# Shaping a minibinder against a Pseudomonas HIT domain protein

The starting design was an 86-residue minibinder that laid two helices and a short strand against its target, a HIT domain-containing protein from Pseudomonas. Nothing was tested at the bench: all structures and effects on binding described here are a model's predictions.

Target sequence: MRIVVRAMKKCNVCQELHSATIEGCDPRYQALVDSRQNIIHESPDFVVLPSLGPLNDSHVMIVPKAHINNFSVIPDAKLVQVRMIAQALSSYVELRHGKSLVFFESGAGVRSNHSGGCIVHAHIHCVYEHEEFERRLFQEIDFQESGLSWYNGADGDLGYVWYKSGKGKAVLCNNPQLPSQFLRYVYSMSAGDIRFWNWRRHNNIEGVLKVVECYKGFQKYIETSQSIPE

Starting design: MVKLKDLPPKLRSELLARLIMMARFLKSDVGDRKPTKEEIEQLLELMAEAFMDFISANRSEIYGDSDEDLFEFTEEDIQNIKNAAN

Co-folded model of the target and the binder:
Amino acid sequence: MRIVVRAMKKCNVCQELHSATIEGCDPRYQALVDSRQNIIHESPDFVVLPSLGPLNDSHVMIVPKAHINNFSVIPDAKLVQVRMIAQALSSYVELRHGKSLVFFESGAGVRSNHSGGCIVHAHIHCVYEHEEFERRLFQEIDFQESGLSWYNGADGDLGYVWYKSGKGKAVLCNNPQLPSQFLRYVYSMSAGDIRFWNWRRHNNIEGVLKVVECYKGFQKYIETSQSIPE
Amino acid sequence: MVKLKDLPPKLRSELLARLIMMARFLKSDVGDRKPTKEEIEQLLELMAEAFMDFISANRSEIYGDSDEDLFEFTEEDIQNIKNAAN
Repeated sequence: MRIVVRAMKKCNVCQELHSATIEGCDPRYQALVDSRQNIIHESPDFVVLPSLGPLNDSHVMIVPKAHINNFSVIPDAKLVQVRMIAQALSSYVELRHGKSLVFFESGAGVRSNHSGGCIVHAHIHCVYEHEEFERRLFQEIDFQESGLSWYNGADGDLGYVWYKSGKGKAVLCNNPQLPSQFLRYVYSMSAGDIRFWNWRRHNNIEGVLKVVECYKGFQKYIETSQSIPE
Repeated sequence: MVKLKDLPPKLRSELLARLIMMARFLKSDVGDRKPTKEEIEQLLELMAEAFMDFISANRSEIYGDSDEDLFEFTEEDIQNIKNAAN
């Protein structure tokens, strides 16, 4: 079996954040990016975006505005924004859809940049909780608790897998020897819809539009829910 | 053209561990039943993505400064991966 190993990857997240022209993109998605309607929420240091190739209509990502390899290198003072966003996402989805969310990150390590052109941008995936997904992950990955600040013990140089259910403890596994899309694959296998885990081959732009619609009221919700209470 | 045997021993072991783990994951999921054609195709797609990411991340160590872009798995390589996944 022969494989062509050719192009360095550009950072798709940076292209989306800067409203750049995305080569080969569905015109409907490019229009969302151009009008910034793909921005579900923006804090000082972070953005919430739909995932390309969304696993279902809940699938958003929390991403830093800065091009950073993984969340473990972000100072805890800034990670407060992430924890608040995650809490607001969980509350909104429970209120509007009666479902719980889980969060996971495949944190890229510095060691993986040997090609000189591979740009990695940190992102936390957010999707509906799925019991079979969690069971399979804990069966395959030897997780350790990573504390209330979420990233205690993380090795940002080697990389890690990080997971948190909405009410559960944050857990991680350093250097798990997993491929970059493994968690998306496992989620799809667990949910019984294996067509869309590979976002590079199956952007699923119809699904992206459904994600944008699913979170349409979120910006107003987070503004009112995070106001000073009476 | 680069083959699996041409990789530095550490990189070869890391690549094989990833490929074998993915094959073992499918086998664990299906148990004693025969995997469907769709399940096999999705596993092969995952392995291809993992391979492309791994080679891209280590390109300079594998290809040096060359513009070479071909990698070959032999039939023996494929069989050894299948056997190790059992």

In the binder's first helix, M21, M22 and F25 covered a largely hydrophobic patch formed by target L178, P179, F182, Y185 and V186. The second helix added L46 to that patch, set Q42 against target I194 and W197, and offered the acidic E45, E49 and D53 to target R200 and R201. The binder's strand ran alongside the target's N-terminal segment, joined to it by backbone hydrogen bonds.

Each design below was made from, and compared with, the best one up to that point, called the template.

## 1. E39D

The E39D mutation made the design less likely to bind, by the model, and was not kept. Binder E39, in the second helix, had only grazed target M189. Aspartate keeps the charge on a shorter side chain, yet the binder could no longer be placed reliably. So faint a contact does not explain the loss.

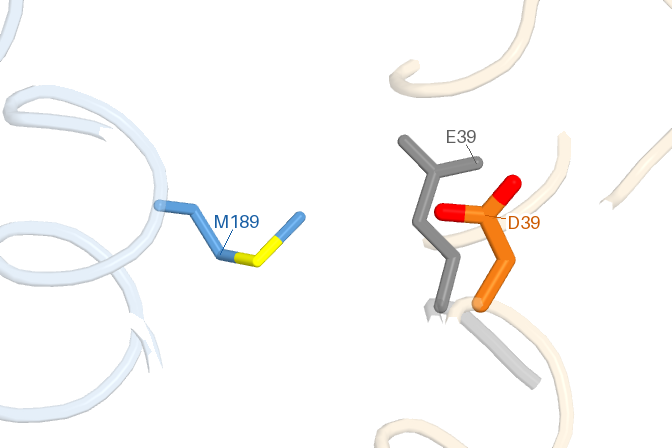
E39D beside target M189, with the old side chain in gray, the new one in orange and the target in blue. Dashes in these pictures mark polar contacts in a single prediction; the description keeps to bonds found in a majority of the models.

## 2. D29M

With D29M, the model judged binding more likely, and this design became the template. Binder D29, in the first helix, had formed a salt bridge with target R136. Methionine gave up that charge pair but still lay against R136 and also reached target M189. Arginine has a hydrocarbon stem as well as a charged tip, so a flexible nonpolar side chain may have suited this spot better. A few contacts elsewhere lapsed, including the backbone hydrogen bond between binder F73 and target M1.

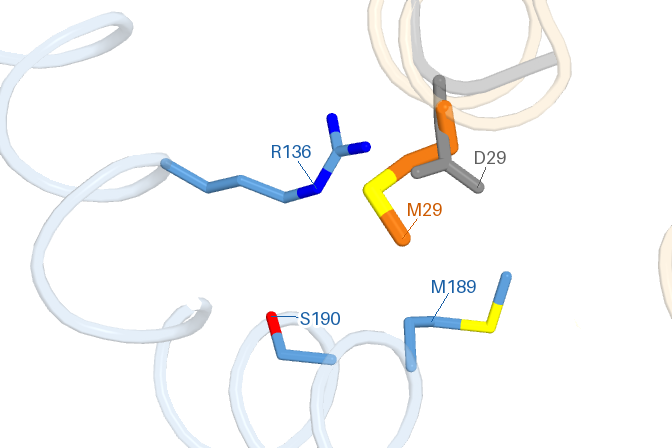
D29M with target R136, M189 and S190.

## 3. E49T and F71V

Combining E49T and F71V left the predicted chance of binding about the same, so the template stood. In the second helix, threonine kept E49's hydrogen bond to target N198 but lost its contact with target W197 and its salt bridge to R200. On the strand, F71 had brushed target I3, whereas valine found no steady partner. The binder also shifted, and its first helix gained contacts with target H114, R136 and P179, which may have offset the losses.

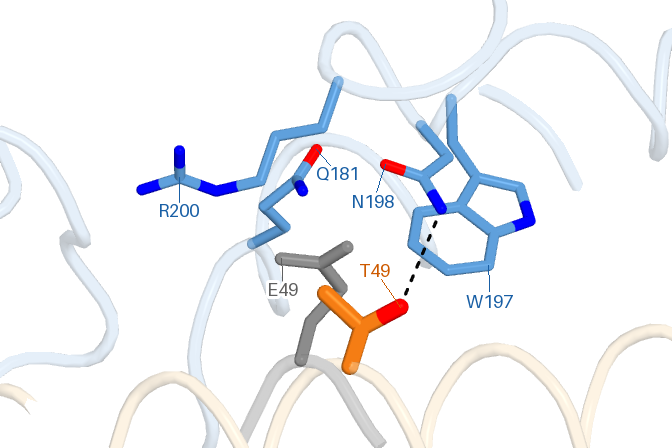
E49T among target Q181, W197, N198 and R200.

## 4. A50W

The A50W design was less likely to bind, according to the model, and was set aside. Binder A50, in the second helix, had rested against target P179. With tryptophan there, no dependable arrangement of the complex emerged. The helix probably passed too close to the proline to leave room for an indole ring.

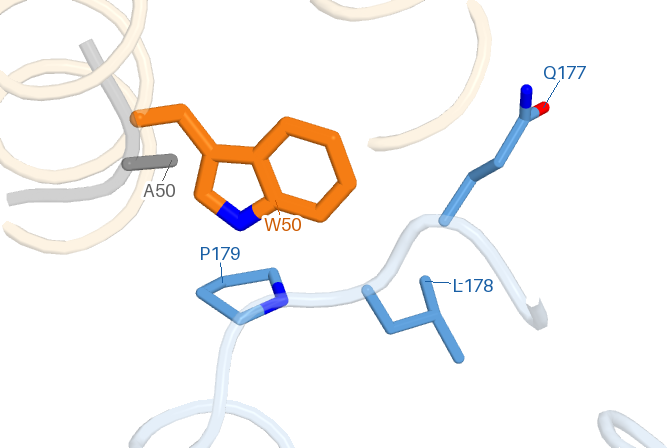
A50W near target Q177, L178 and P179.

## 5. Q42W

Binding became far less likely in the model after Q42W, which was dropped. Binder Q42, in the second helix, had both leaned on target I194 and hydrogen-bonded to target W197. The mutant had no well-defined position on the target. Tryptophan is bulkier than glutamine and lacks its amide, so it may have spoiled both the fit and the hydrogen bond.

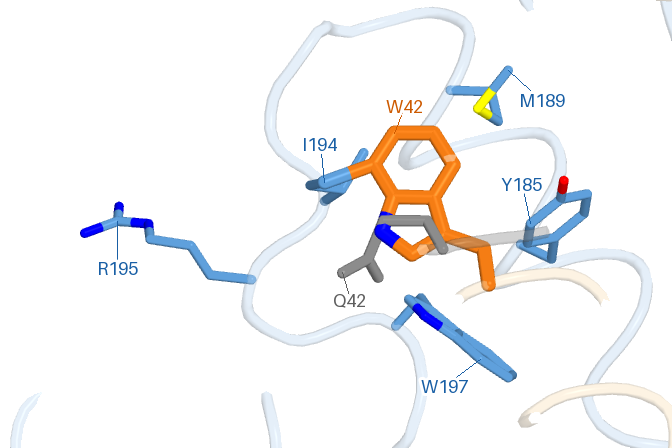
Q42W with target Y185, M189, I194, R195 and W197.

## 6. Q42Y and F73M

The model rated the design carrying Q42Y and F73M far less likely to bind, and the template was retained. Binder Q42 had engaged target I194 and W197, while F73, on the strand, had only skimmed target M1 and I3. After the mutations, the binder's placement was uncertain. Their effects cannot be separated, although the resemblance to Q42W suggests that an aromatic ring fitted poorly at position 42.

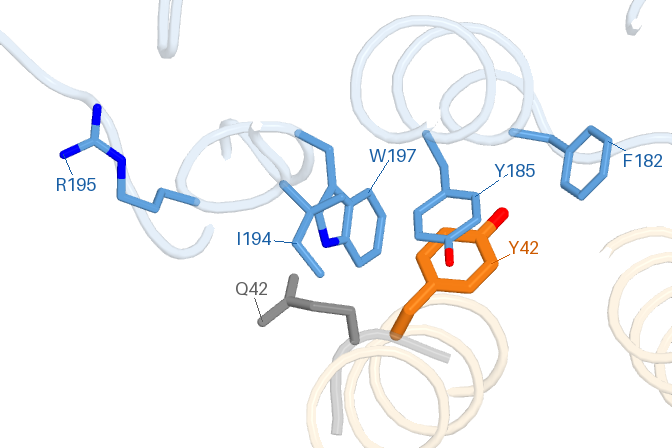
Q42Y with target F182, Y185, I194, R195 and W197.

## 7. F25L and E49A

Together, F25L and E49A made predicted binding far less likely, and neither was kept. Binder F25 had nestled among target E140, F182, Y185 and V186, and E49 had met target W197, N198 and R200. The model found no convincing complex for the double mutant. Leucine offers less surface than a phenyl ring, and alanine's side chain can form neither a hydrogen bond nor a salt bridge, so either mutation could have contributed.

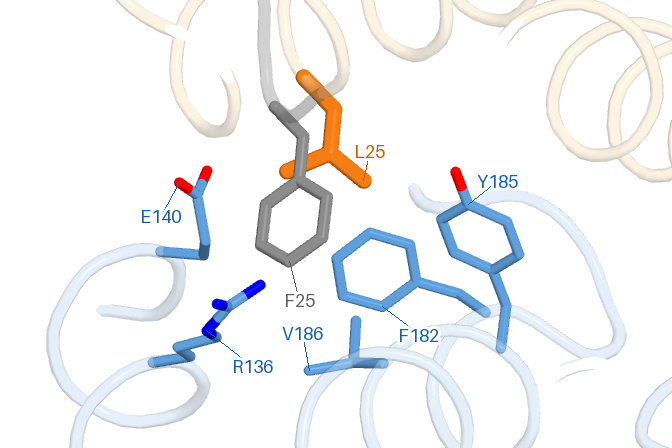
F25L among target R136, E140, F182, Y185 and V186.

## 8. R18Y and M29N

A design with R18Y and M29N, both in the first helix, was less likely to bind by the model's estimate and was discarded. Tyrosine touched target Q177 and L178 but lacked the arginine's hydrogen bond to Q177. Asparagine stayed against target M189 but lost R136. Either loss may have mattered, and renewed contacts with target M1 and R2 evidently did not compensate.

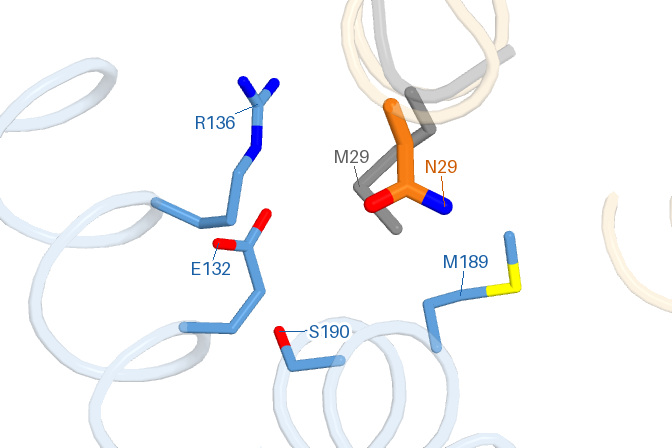
M29N with target E132, R136, M189 and S190.

## 9. F25W

On its own, F25W left the design far less likely to bind in the model, so phenylalanine stayed. Its ring had fitted against target E140, F182, Y185 and V186, whereas the tryptophan version could not be positioned with any certainty. Being aromatic was not enough, which suggests a site selective for size and shape.

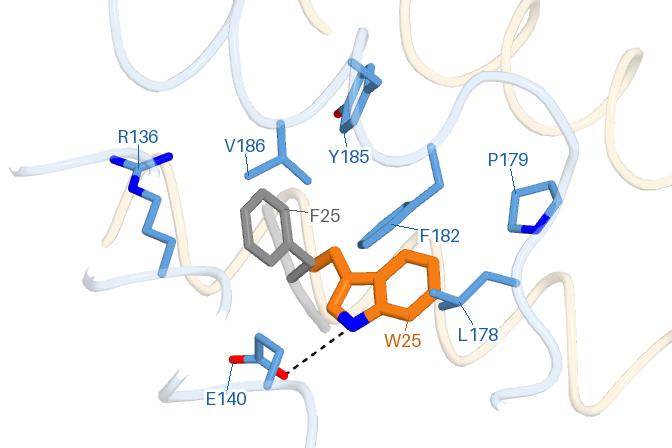
F25W surrounded by target residues including E140, F182, Y185 and V186.

## 10. E45K

The charge reversal E45K sharply lowered the modelled likelihood of binding and was rejected. Binder E45, in the second helix, had lain against target W197, hydrogen-bonded to N198 and formed a salt bridge with R201. Lysine yielded no trustworthy complex, plausibly because it turned attraction to the target's arginine into repulsion.

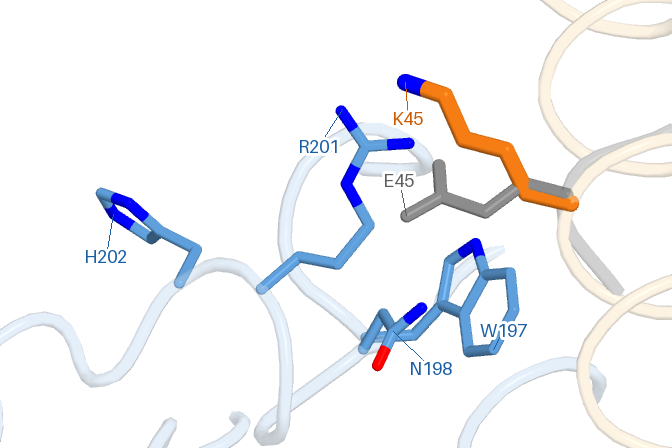
E45K beside target W197, N198, R201 and H202.

## 11. M22A

M22A produced a design far more likely to bind, by the model, and it joined D29M in the template. Binder M22, in the first helix, had pressed on target P179, which alanine hardly reached. Its neighbours gained, however: binder A17 now met target Q177, and R18 lay against target L178 and P179. The methionine may have been propping the helix away from this loop. A side chain can make a contact and still stand in the way of a better fit.

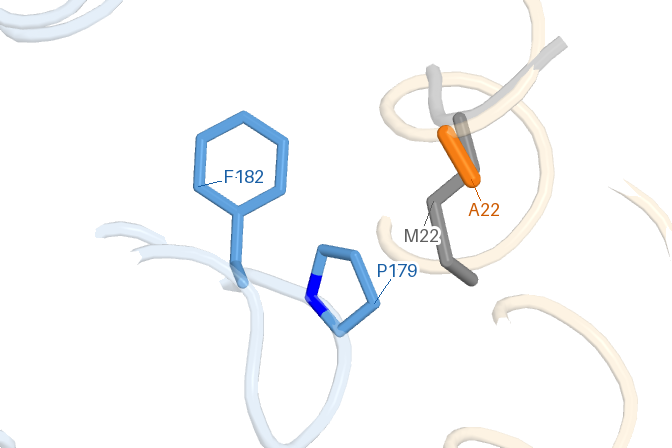
M22A next to target P179 and F182.

## 12. A50T

After A50T, the model found binding about as likely as before, and the template kept alanine. Threonine preserved the contact with target P179 and added a hydrogen bond to the backbone of target S180. Binder M21 and A22 gained contacts, while A17 lost target Q177 and R18 lost target P179, so the changes may have cancelled. Position 50 apparently had room for threonine, though not for tryptophan.

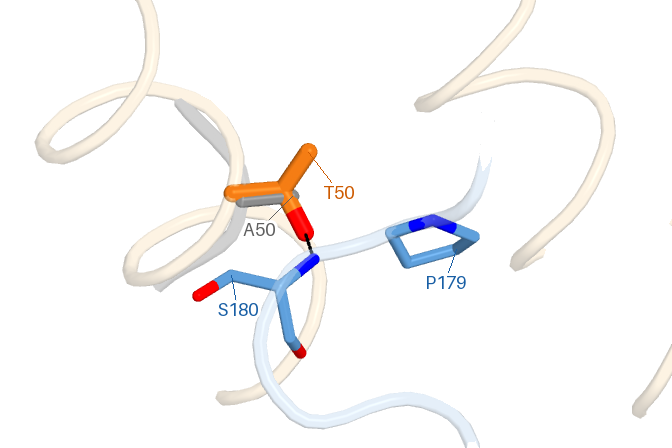
A50T with target P179 and S180.

## 13. E45D

E45D made no real difference to the predicted likelihood of binding and was not adopted. Aspartate retained the contact with target W197, the hydrogen bond to N198 and the salt bridge to R201. Elsewhere, binder E38 gained a salt bridge with target R195. Read alongside E45K, this suggests that charge mattered more than length at position 45.

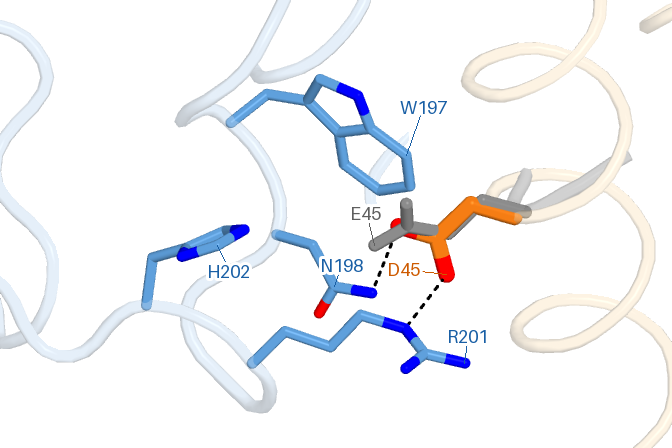
E45D beside target W197, N198, R201 and H202.

## 14. A22S and E72D

With A22S and E72D, the design was far less likely to bind, as modelled, and the template was unchanged. Serine, like alanine, made only glancing contact with target P179. On the strand, aspartate still touched target R2 but lost E72's salt bridge to it. Binder R18 gained a hydrogen bond to the backbone of target L178. The missing charge pair or a hydroxyl beside the hydrophobic patch could have been costly, but these modest changes do not clearly account for so large a drop.

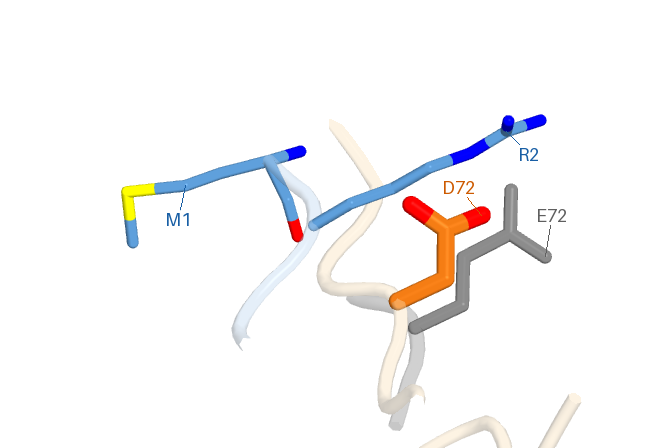
E72D near target M1 and R2.

## 15. F51A and F73L

The pair F51A and F73L made binding more likely, according to the model, and both entered the template. Binder F51, in the second helix, had covered target I3 and V5, whereas alanine just brushed V5. On the strand, F73 had touched target M1 and I3, with a backbone hydrogen bond to M1. Leucine lay against I3 and made its backbone bond there instead.

The binder shifted, bringing its M1 to target V4, L44 to target I3, and E49 into a hydrogen bond with target Q181. Smaller side chains may have let the strands pair in a new register, though neither mutation can be credited alone.

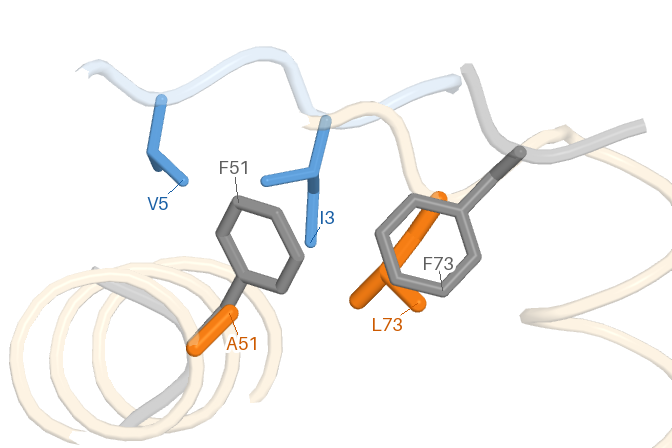
F73L and F51A with target I3 and V5, the old binder overlaid on the new pose.

## 16. L46I

By the model, L46I made the design far less likely to bind, so leucine remained. In the second helix, both side chains touched target P179, Y185 and W197, and binder L44 gained a contact with target M1. The contacts do not explain the drop. Isoleucine branches closer to the backbone and is less favorable in a helix, which might have disturbed the fit.

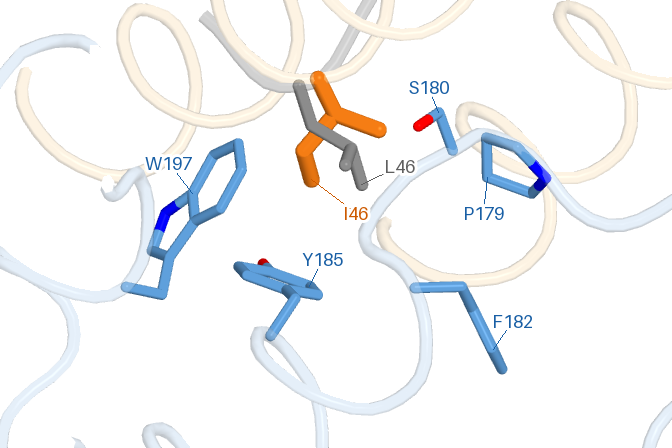
L46I among target P179, S180, F182, Y185 and W197.

## The best design and what the target wants

The best design was number 15, carrying M22A, D29M, F51A and F73L. The model placed it confidently and rated it far more likely to bind than the starting design.

Final sequence: MVKLKDLPPKLRSELLARLIMAARFLKSMVGDRKPTKEEIEQLLELMAEAAMDFISANRSEIYGDSDEDLFELTEEDIQNIKNAAN

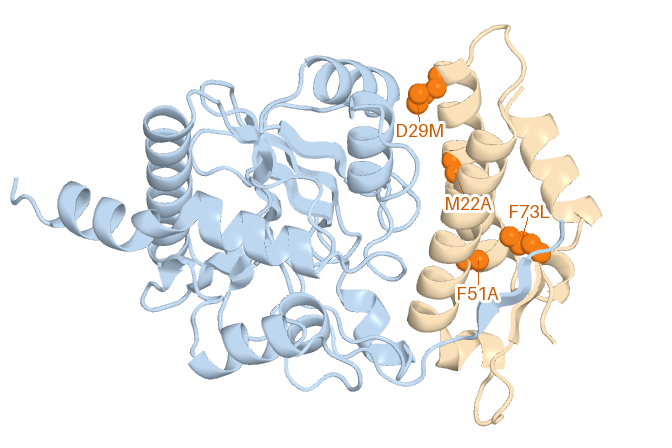
The whole final complex, with the target in pale blue, the binder in pale orange and side chains that differ from the start as orange spheres.

The predictions favored a closely fitted nonpolar core, with binder M21, F25 and L46 over the target patch around P179, F182 and Y185. Methionine did best of the residues tried at binder position 29, beside target R136 and M189. Facing target P179, small side chains were preferred: alanine at 22, and alanine or threonine at 50.

Next to that core, the predictions favored glutamine at binder position 42 and either acidic residue at 45, opposite target R201. Binder E49 and D53 paired with target R200, although one design lost the E49 bridge at no net cost. At the target's N-terminus, backbone pairing with the smaller combination of binder A51 and L73 was preferred to two phenylalanines.

The changes to avoid, by the model, were aromatic bulk at binder positions 42 and 50, a positive charge at 45, and the seemingly conservative swaps F25W, E39D and L46I.